# Reading the interface between a minibinder and a ferredoxin

The target was a 2Fe-2S ferredoxin from an unclassified Saccharospirillum, or possibly one domain of that protein. Its site consisted of several helices and adjoining loops, where aromatic and aliphatic side chains lay among charged ones. The binder was a 64-residue minibinder with three helices.

Target sequence: MSIELRGHHLLCMLTYKGLGYSDAFCRNYDAIIARLNQGEAIALIRGPDQICQPLVRDEDGDCAHCHHRRIHRRDALAMQAVSEALGIEVTVGQTLRLTPSSLTTLRQAFTQGQLRSGCFDCEWHSLCTDIAARGYADTRLHHSNE

Starting binder: SPRLSPAELKRRVEEILERARGEGPERMLEILREQMREYRRRGLVDFDDIEMAFMLLALFLSQQ

All structures and outcomes here were model predictions, and experiments might show otherwise. Each design was made from, and compared with, the working design, meaning the best one up to that point.

## Design 1

The replacement was phenylalanine 54 to arginine, in the binder's third helix. The ring had rested against the target's loop residues Leu19, Gly20 and Tyr21. This change was expected to weaken the complex greatly. No reliable binding arrangement emerged, probably because a flexible, charged chain was a poor substitute for a flat, nonpolar ring.

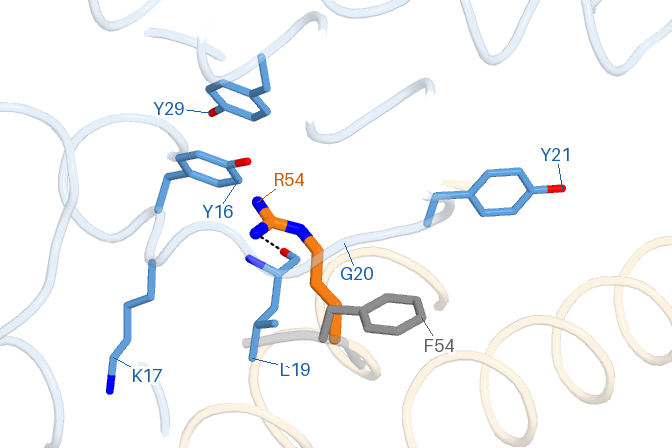
Phenylalanine 54 to arginine near target Leu19, Gly20 and Tyr21, with the old side chain gray, the new one orange and target residues blue. The close-ups each come from a single predicted structure, whose polar contacts are dashed; the text goes by what most predictions agree on, which may be fewer bonds.

## Design 2

In the second helix, arginine 33 was changed to glutamate. The arginine had hydrogen-bonded to the target's backbone at Gly20 and Tyr21, lain against Tyr21 and Ser22, and formed a salt bridge with Asp23. With glutamate, predicted binding weakened sharply. The binder's placement became uncertain. Glutamate could not donate those hydrogen bonds and would likely have repelled Asp23.

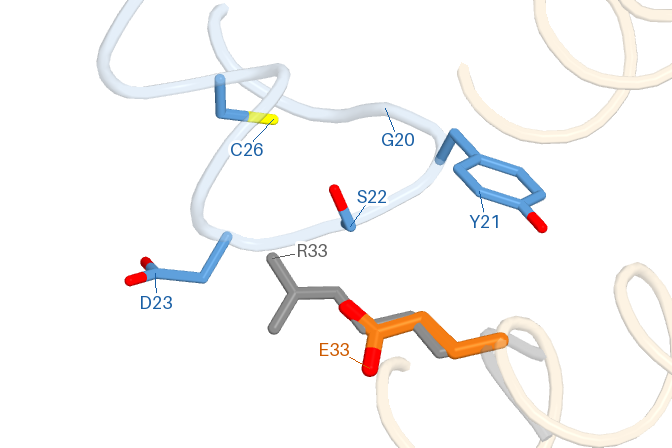
Arginine 33 to glutamate, with target Gly20, Tyr21, Ser22 and Asp23.

## Design 3

This design combined arginine 37 to serine, methionine 52 to isoleucine and phenylalanine 54 to histidine. Arginine 37 had touched target Tyr21, methionine 52 had met Phe120, Trp124 and Leu127, and phenylalanine 54 had covered Leu19 through Tyr21. The binder's modelled hold loosened severely. No dependable complex remained. A more polar ring at 54 may have contributed, but the effects could not be separated.

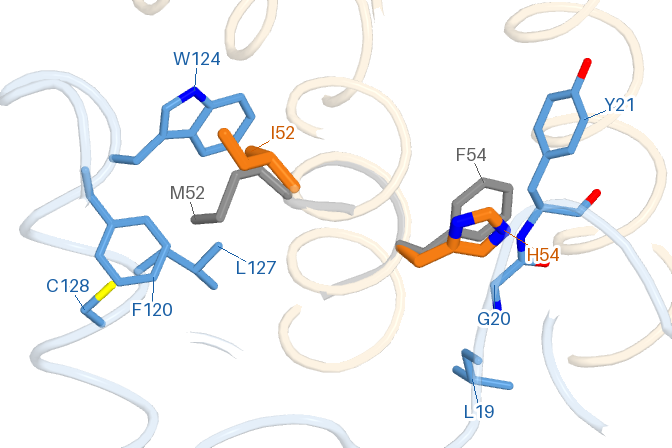
Phenylalanine 54 to histidine and methionine 52 to isoleucine, overlaid on the earlier pose near target Tyr21, Phe120 and Trp124.

## Design 4

Alanine 7 to glutamate altered a first-helix residue that had touched target Glu123. When this replacement was made, predicted binding stayed about where it was, and the working design was kept. The new carboxylate sat near the like-charged Glu123, while binder Pro6 gained contact with target Trp124. Perhaps water softened the repulsion.

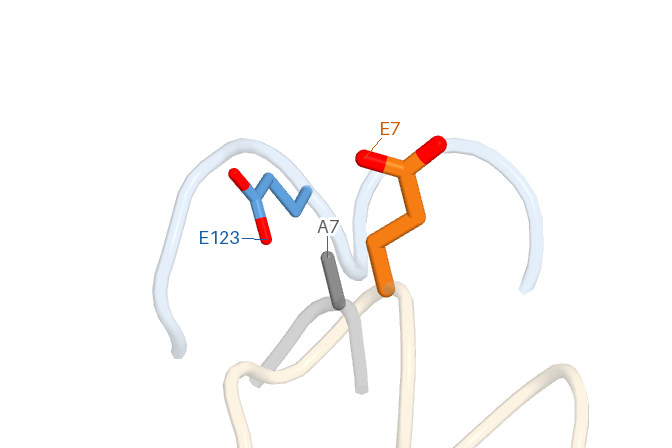
Alanine 7 to glutamate, with target Glu123.

## Design 5

Leucine 9 to isoleucine reshaped a first-helix side chain that had leaned on target Trp124. The variant was predicted to bind about as well as the working design, and was not adopted. Isoleucine only grazed Trp124, suggesting that this particular contact contributed little.

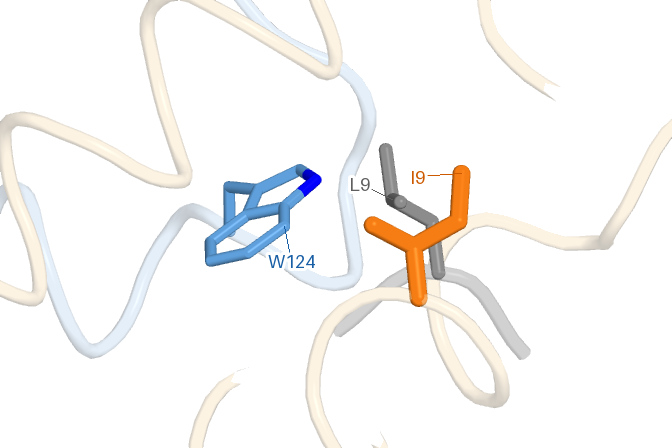
Leucine 9 to isoleucine, with target Trp124.

## Design 6

Arginine 33 to asparagine put a neutral amide at the position that had engaged target Gly20 through Asp23. This was expected to weaken the complex substantially. Asparagine hardly reached Tyr21, and the hydrogen bonds and salt bridge disappeared. A new salt bridge from binder Asp48 to target Arg70 did not compensate. Polarity without arginine's reach and charge was apparently insufficient.

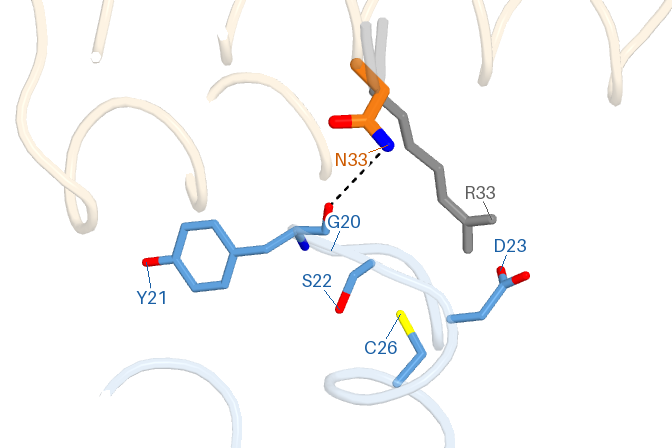
Arginine 33 to asparagine, with target Gly20, Tyr21, Ser22 and Asp23.

## Design 7

The replacements were leucine 9 to serine, aspartate 46 to glutamate and phenylalanine 47 to threonine. Leucine 9 had touched target Trp124. Aspartate 46, in a loop, had met His65 and paired with Arg70, while phenylalanine 47 had nestled among Leu55, Val56 and nearby cysteines. Together, the changes made computed binding much weaker. The complex could not be modelled with confidence, and no single cause could be assigned.

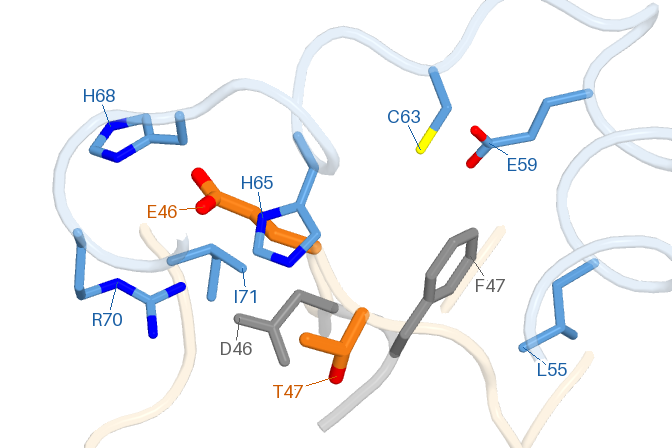
Phenylalanine 47 to threonine and aspartate 46 to glutamate, overlaid on the earlier pose near target Leu55, His65 and Arg70.

## Design 8

Arginine 33 to alanine left a methyl group where the long side chain had met the target's backbone and Asp23. The predicted hold loosened drastically. No trustworthy placement was found. Since alanine introduced neither bulk nor repulsion, losing arginine's own interactions seemed enough to explain this.

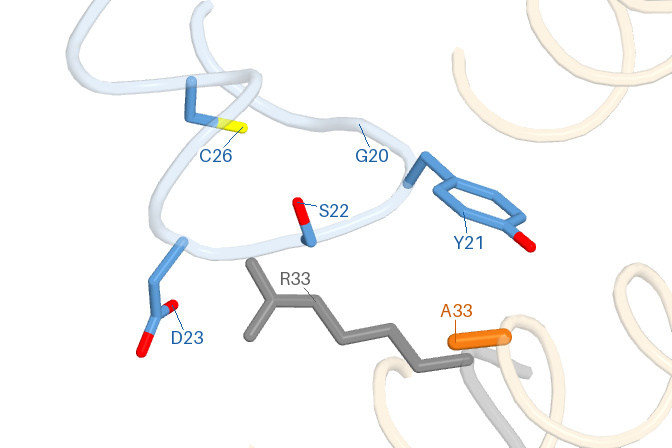
Arginine 33 to alanine, with target Gly20, Tyr21, Ser22 and Asp23.

## Design 9

This design joined leucine 29 to isoleucine, arginine 41 to glycine and methionine 52 to alanine. Leucine 29 had brushed target Gly20, arginine 41 had made no lasting target contact, and methionine 52 had touched Phe120, Trp124 and Leu127. With these replacements, predicted binding went up, and this became the working design.

Ile29 now rested on target Leu19, Gly41 made no steady contact, and Ala52 kept Phe120 and Trp124 but lost Leu127. Binder Asp48 gained a salt bridge to target Arg70, and binder Glu51 reached Phe120. The smaller residue at 52 may have let the helix settle differently, although no replacement could be credited alone.

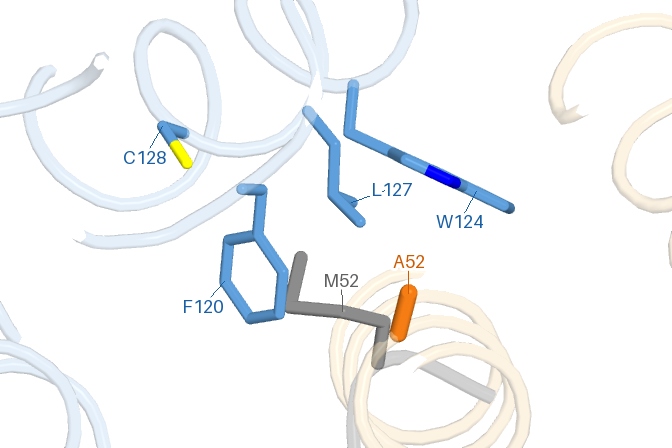
Methionine 52 to alanine, with target Phe120, Trp124 and Leu127.

## Design 10

Phenylalanine 47 to alanine removed a ring at the start of the third helix that, in the working design, touched target Tyr21, Leu55, Glu59 and His65. The variant was predicted to bind more tightly and became the new working design.

Ala47 touched only Leu55. Binder Arg3 gained a salt bridge to target Asp121 and binder Lys10 reached Glu123, while Asp48 gave up its pairing with target Arg70. Removing the ring may have allowed better seating overall, so a residue with many neighbors was not necessarily a helpful one.

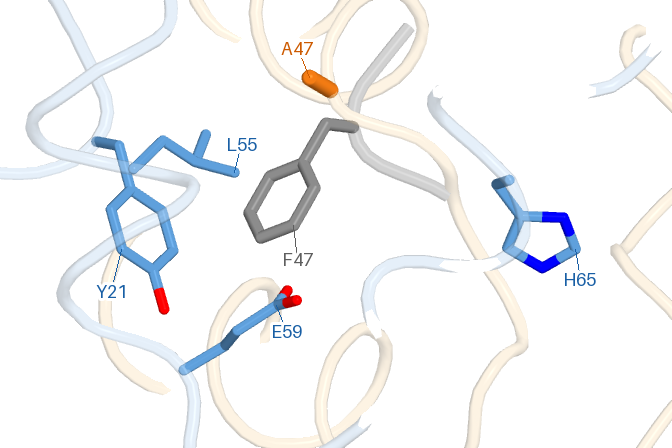
Phenylalanine 47 to alanine, with target Tyr21, Leu55, Glu59 and His65.

## Design 11

Near the binder's C-terminus, serine 62 to tryptophan replaced a hydroxyl that had hydrogen-bonded to target Arg134. This was expected to weaken the complex markedly. The indole lay against Arg134 without that bond, and binder Ala47 and Lys10 lost contact with target Leu55 and Glu123, respectively. Its bulk may have nudged the binder out of position.

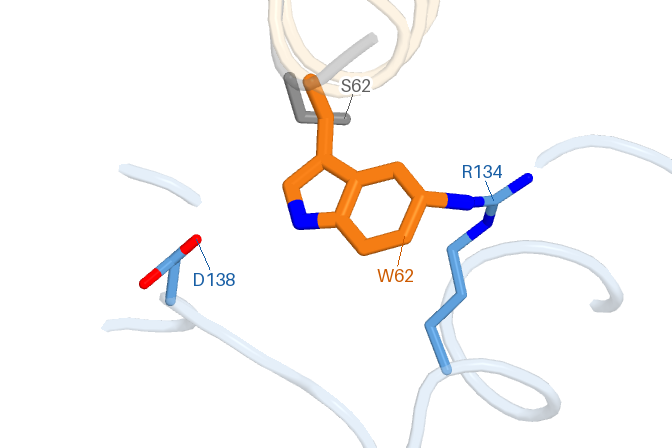
Serine 62 to tryptophan, with target Arg134 and Asp138.

## Design 12

Arginine 33 to tyrosine placed an aromatic ring where arginine had still bonded to target Gly20, Tyr21 and Asp23. With tyrosine, modelled binding fell steeply. No well-defined complex resulted. Size and a single hydroxyl apparently could not reproduce a charged group with several hydrogen-bond donors.

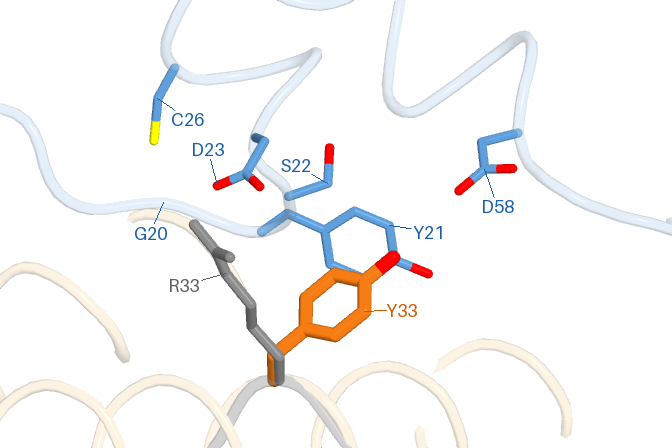
Arginine 33 to tyrosine, overlaid on the earlier pose near target Gly20, Tyr21 and Asp23.

## Design 13

Aspartate 46 to leucine changed the loop residue that had touched target His65 and formed a salt bridge with Arg70. The binder's predicted hold became far looser. Its position was no longer well determined. Leucine could not pair with Arg70, and losing an aspartate just before the third helix may also have removed a stabilizing helix cap.

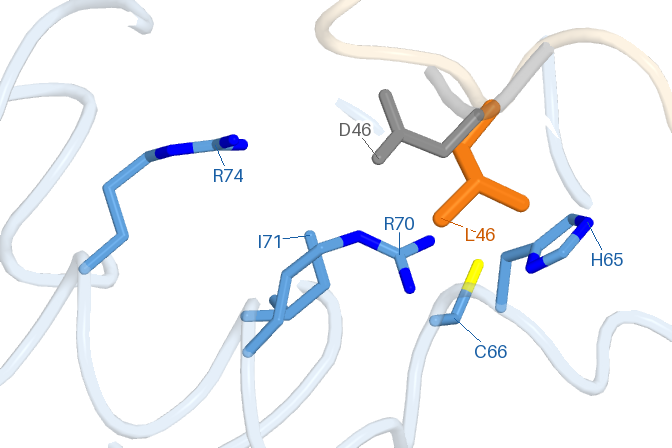
Aspartate 46 to leucine, overlaid on the earlier pose near target His65, Arg70 and Arg74.

## Design 14

The replacements were methionine 36 to valine, arginine 40 to asparagine and leucine 56 to aspartate. Methionine 36 had touched target Tyr21. Arginine 40 had hydrogen-bonded to Tyr21 and the backbone of Leu55 and Asp58, besides pairing with Glu59. Leucine 56 had rested on Trp124 and Leu127. With all three made, computed binding dropped heavily. No credible arrangement remained. Shortening residue 40 and putting charge against a nonpolar patch were both plausible causes.

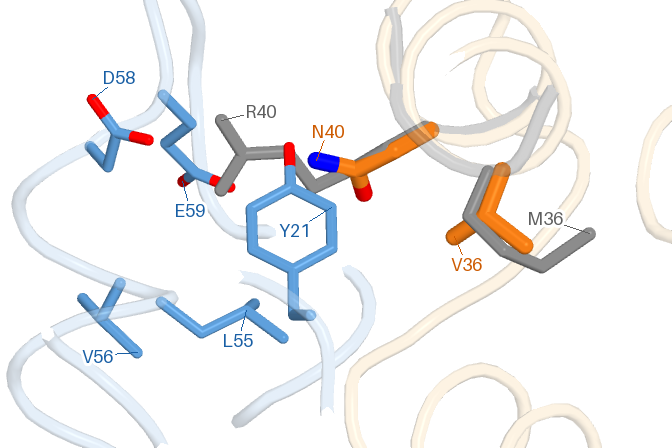
Arginine 40 to asparagine and methionine 36 to valine, overlaid on the earlier pose near target Tyr21, Leu55 and Glu59.

## Design 15

The third helix received phenylalanine 54 to leucine, leucine 59 to phenylalanine and glutamine 63 to leucine. The original residues had, respectively, covered target Leu19 through Tyr21, met Leu127, Asp130 and Ile131, and skimmed Arg134. The variant was predicted to bind far less tightly than the working design. It could not be placed reliably. All the new residues were hydrophobic, so shape probably mattered, though the responsible position was unclear.

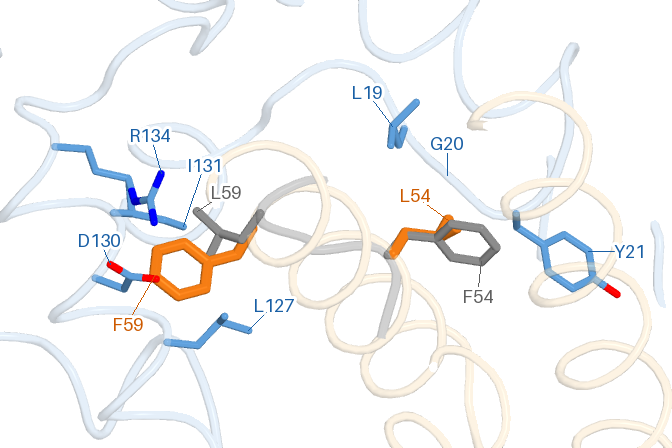
Leucine 59 to phenylalanine and phenylalanine 54 to leucine, overlaid on the earlier pose near target Tyr21, Leu127 and Ile131.

## Design 16

This design combined arginine 40 to lysine, aspartate 48 to glutamate and phenylalanine 54 to valine. Arginine 40 had engaged target Tyr21, Leu55, Asp58 and Glu59. Aspartate 48 had touched His8 and paired with Arg6 and Arg74, and phenylalanine 54 had covered Leu19 through Tyr21. The set was expected to weaken the complex considerably.

Lys40 kept only the Glu59 salt bridge, Glu48 touched His65 and paired with Arg70 and Arg74, and Val54 lost Tyr21. Every charge was preserved, suggesting that geometry mattered too, but the effects were not isolated.

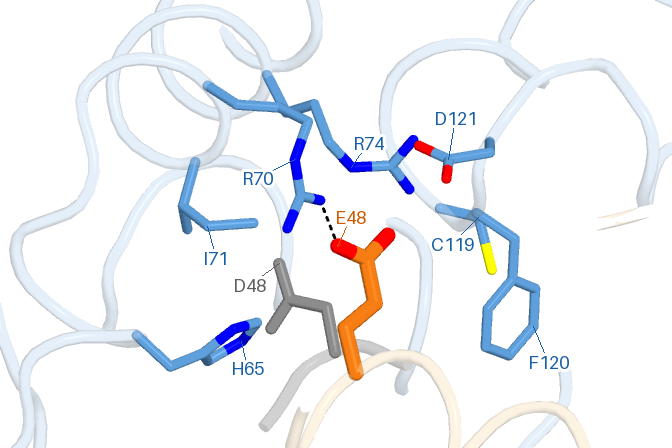
Aspartate 48 to glutamate, with target His65, Arg70 and Arg74.

## Design 17

The replacements were lysine 10 to proline, arginine 33 to lysine and leucine 61 to phenylalanine. Lysine 10 had touched target Glu123 and Trp124, arginine 33 had engaged Gly20 through Asp23, and leucine 61 had grazed Leu19. With these, predicted binding weakened severely. The model found no convincing complex. Lysine offered fewer hydrogen bonds than arginine, but proline could also have disrupted the first helix.

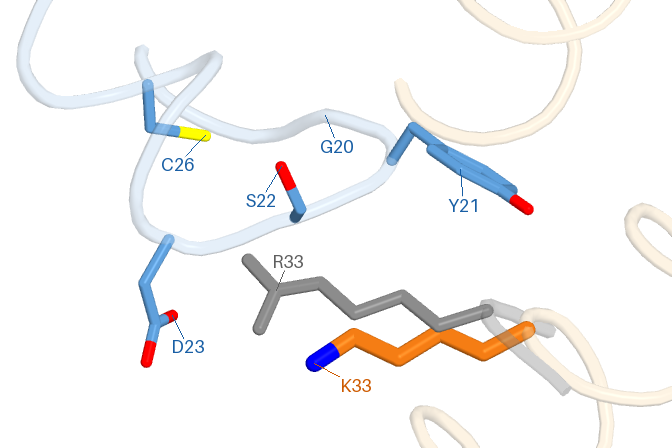
Arginine 33 to lysine, with target Gly20, Tyr21, Ser22 and Asp23.

## Design 18

Arginine 3 to glutamine neutralized a residue in the N-terminal loop that had paired with target Asp121 while lying close to the like-charged Arg70 and Arg74. The modelled hold loosened greatly. Glutamine scarcely touched Arg70 and made no bond to Asp121, and binder Asp48 and Glu51 lost their bonds to target Arg6 and His9, respectively. The salt bridge had seemingly outweighed the nearby repulsion.

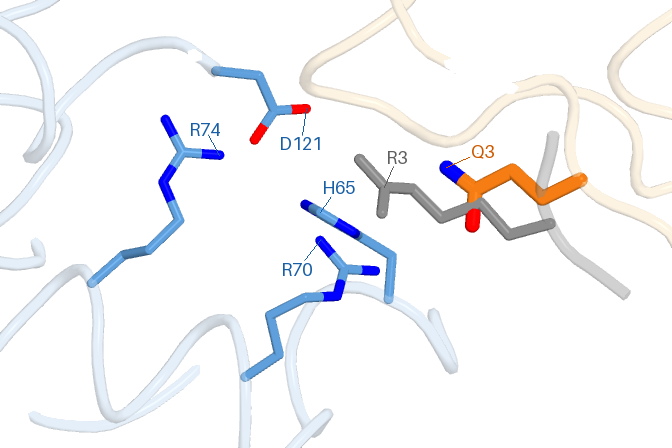
Arginine 3 to glutamine, with target Arg70, Arg74 and Asp121.

## What this target wanted from a binder

The best overall was design 10, which carried leucine 29 to isoleucine, arginine 41 to glycine, phenylalanine 47 to alanine and methionine 52 to alanine. It was predicted to bind far better than the start, with a confidently modelled interface.

Final binder: SPRLSPAELKRRVEEILERARGEGPERMIEILREQMREYRGRGLVDADDIEAAFMLLALFLSQQ

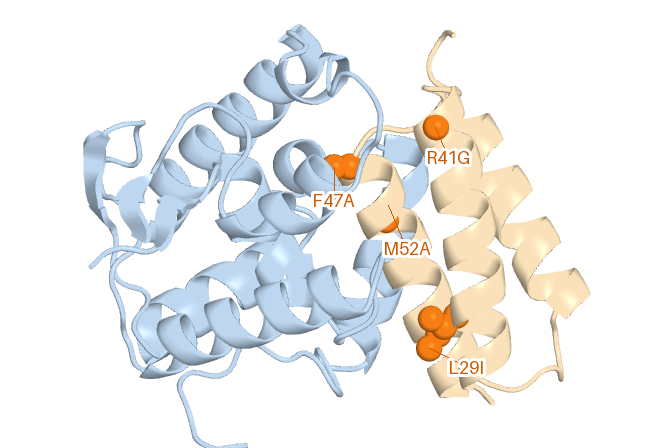
The final complex, with the target pale blue, the binder pale orange and side chains that differ from the start as orange spheres.

The predictions favored arginine at binder position 33, bonding to the target's loop backbone and Asp23, with the Phe54 ring against the same loop. They also favored Arg3 opposite target Asp121, Asp46 opposite Arg70, and a small hydroxyl at 62 for Arg134. Binder Arg40, Asp48, Leu56 and Leu59 looked worth keeping, though they were only changed in combinations.

Alanine was preferred to phenylalanine at binder position 47, and alanine at 52 belonged to a favorable set. Positions 7 and 9 tolerated glutamate and isoleucine, respectively. The predictions argued against removing the paired charges, putting charge at 54 or bulk at 62, and assuming that a chemically similar side chain would fit equally well.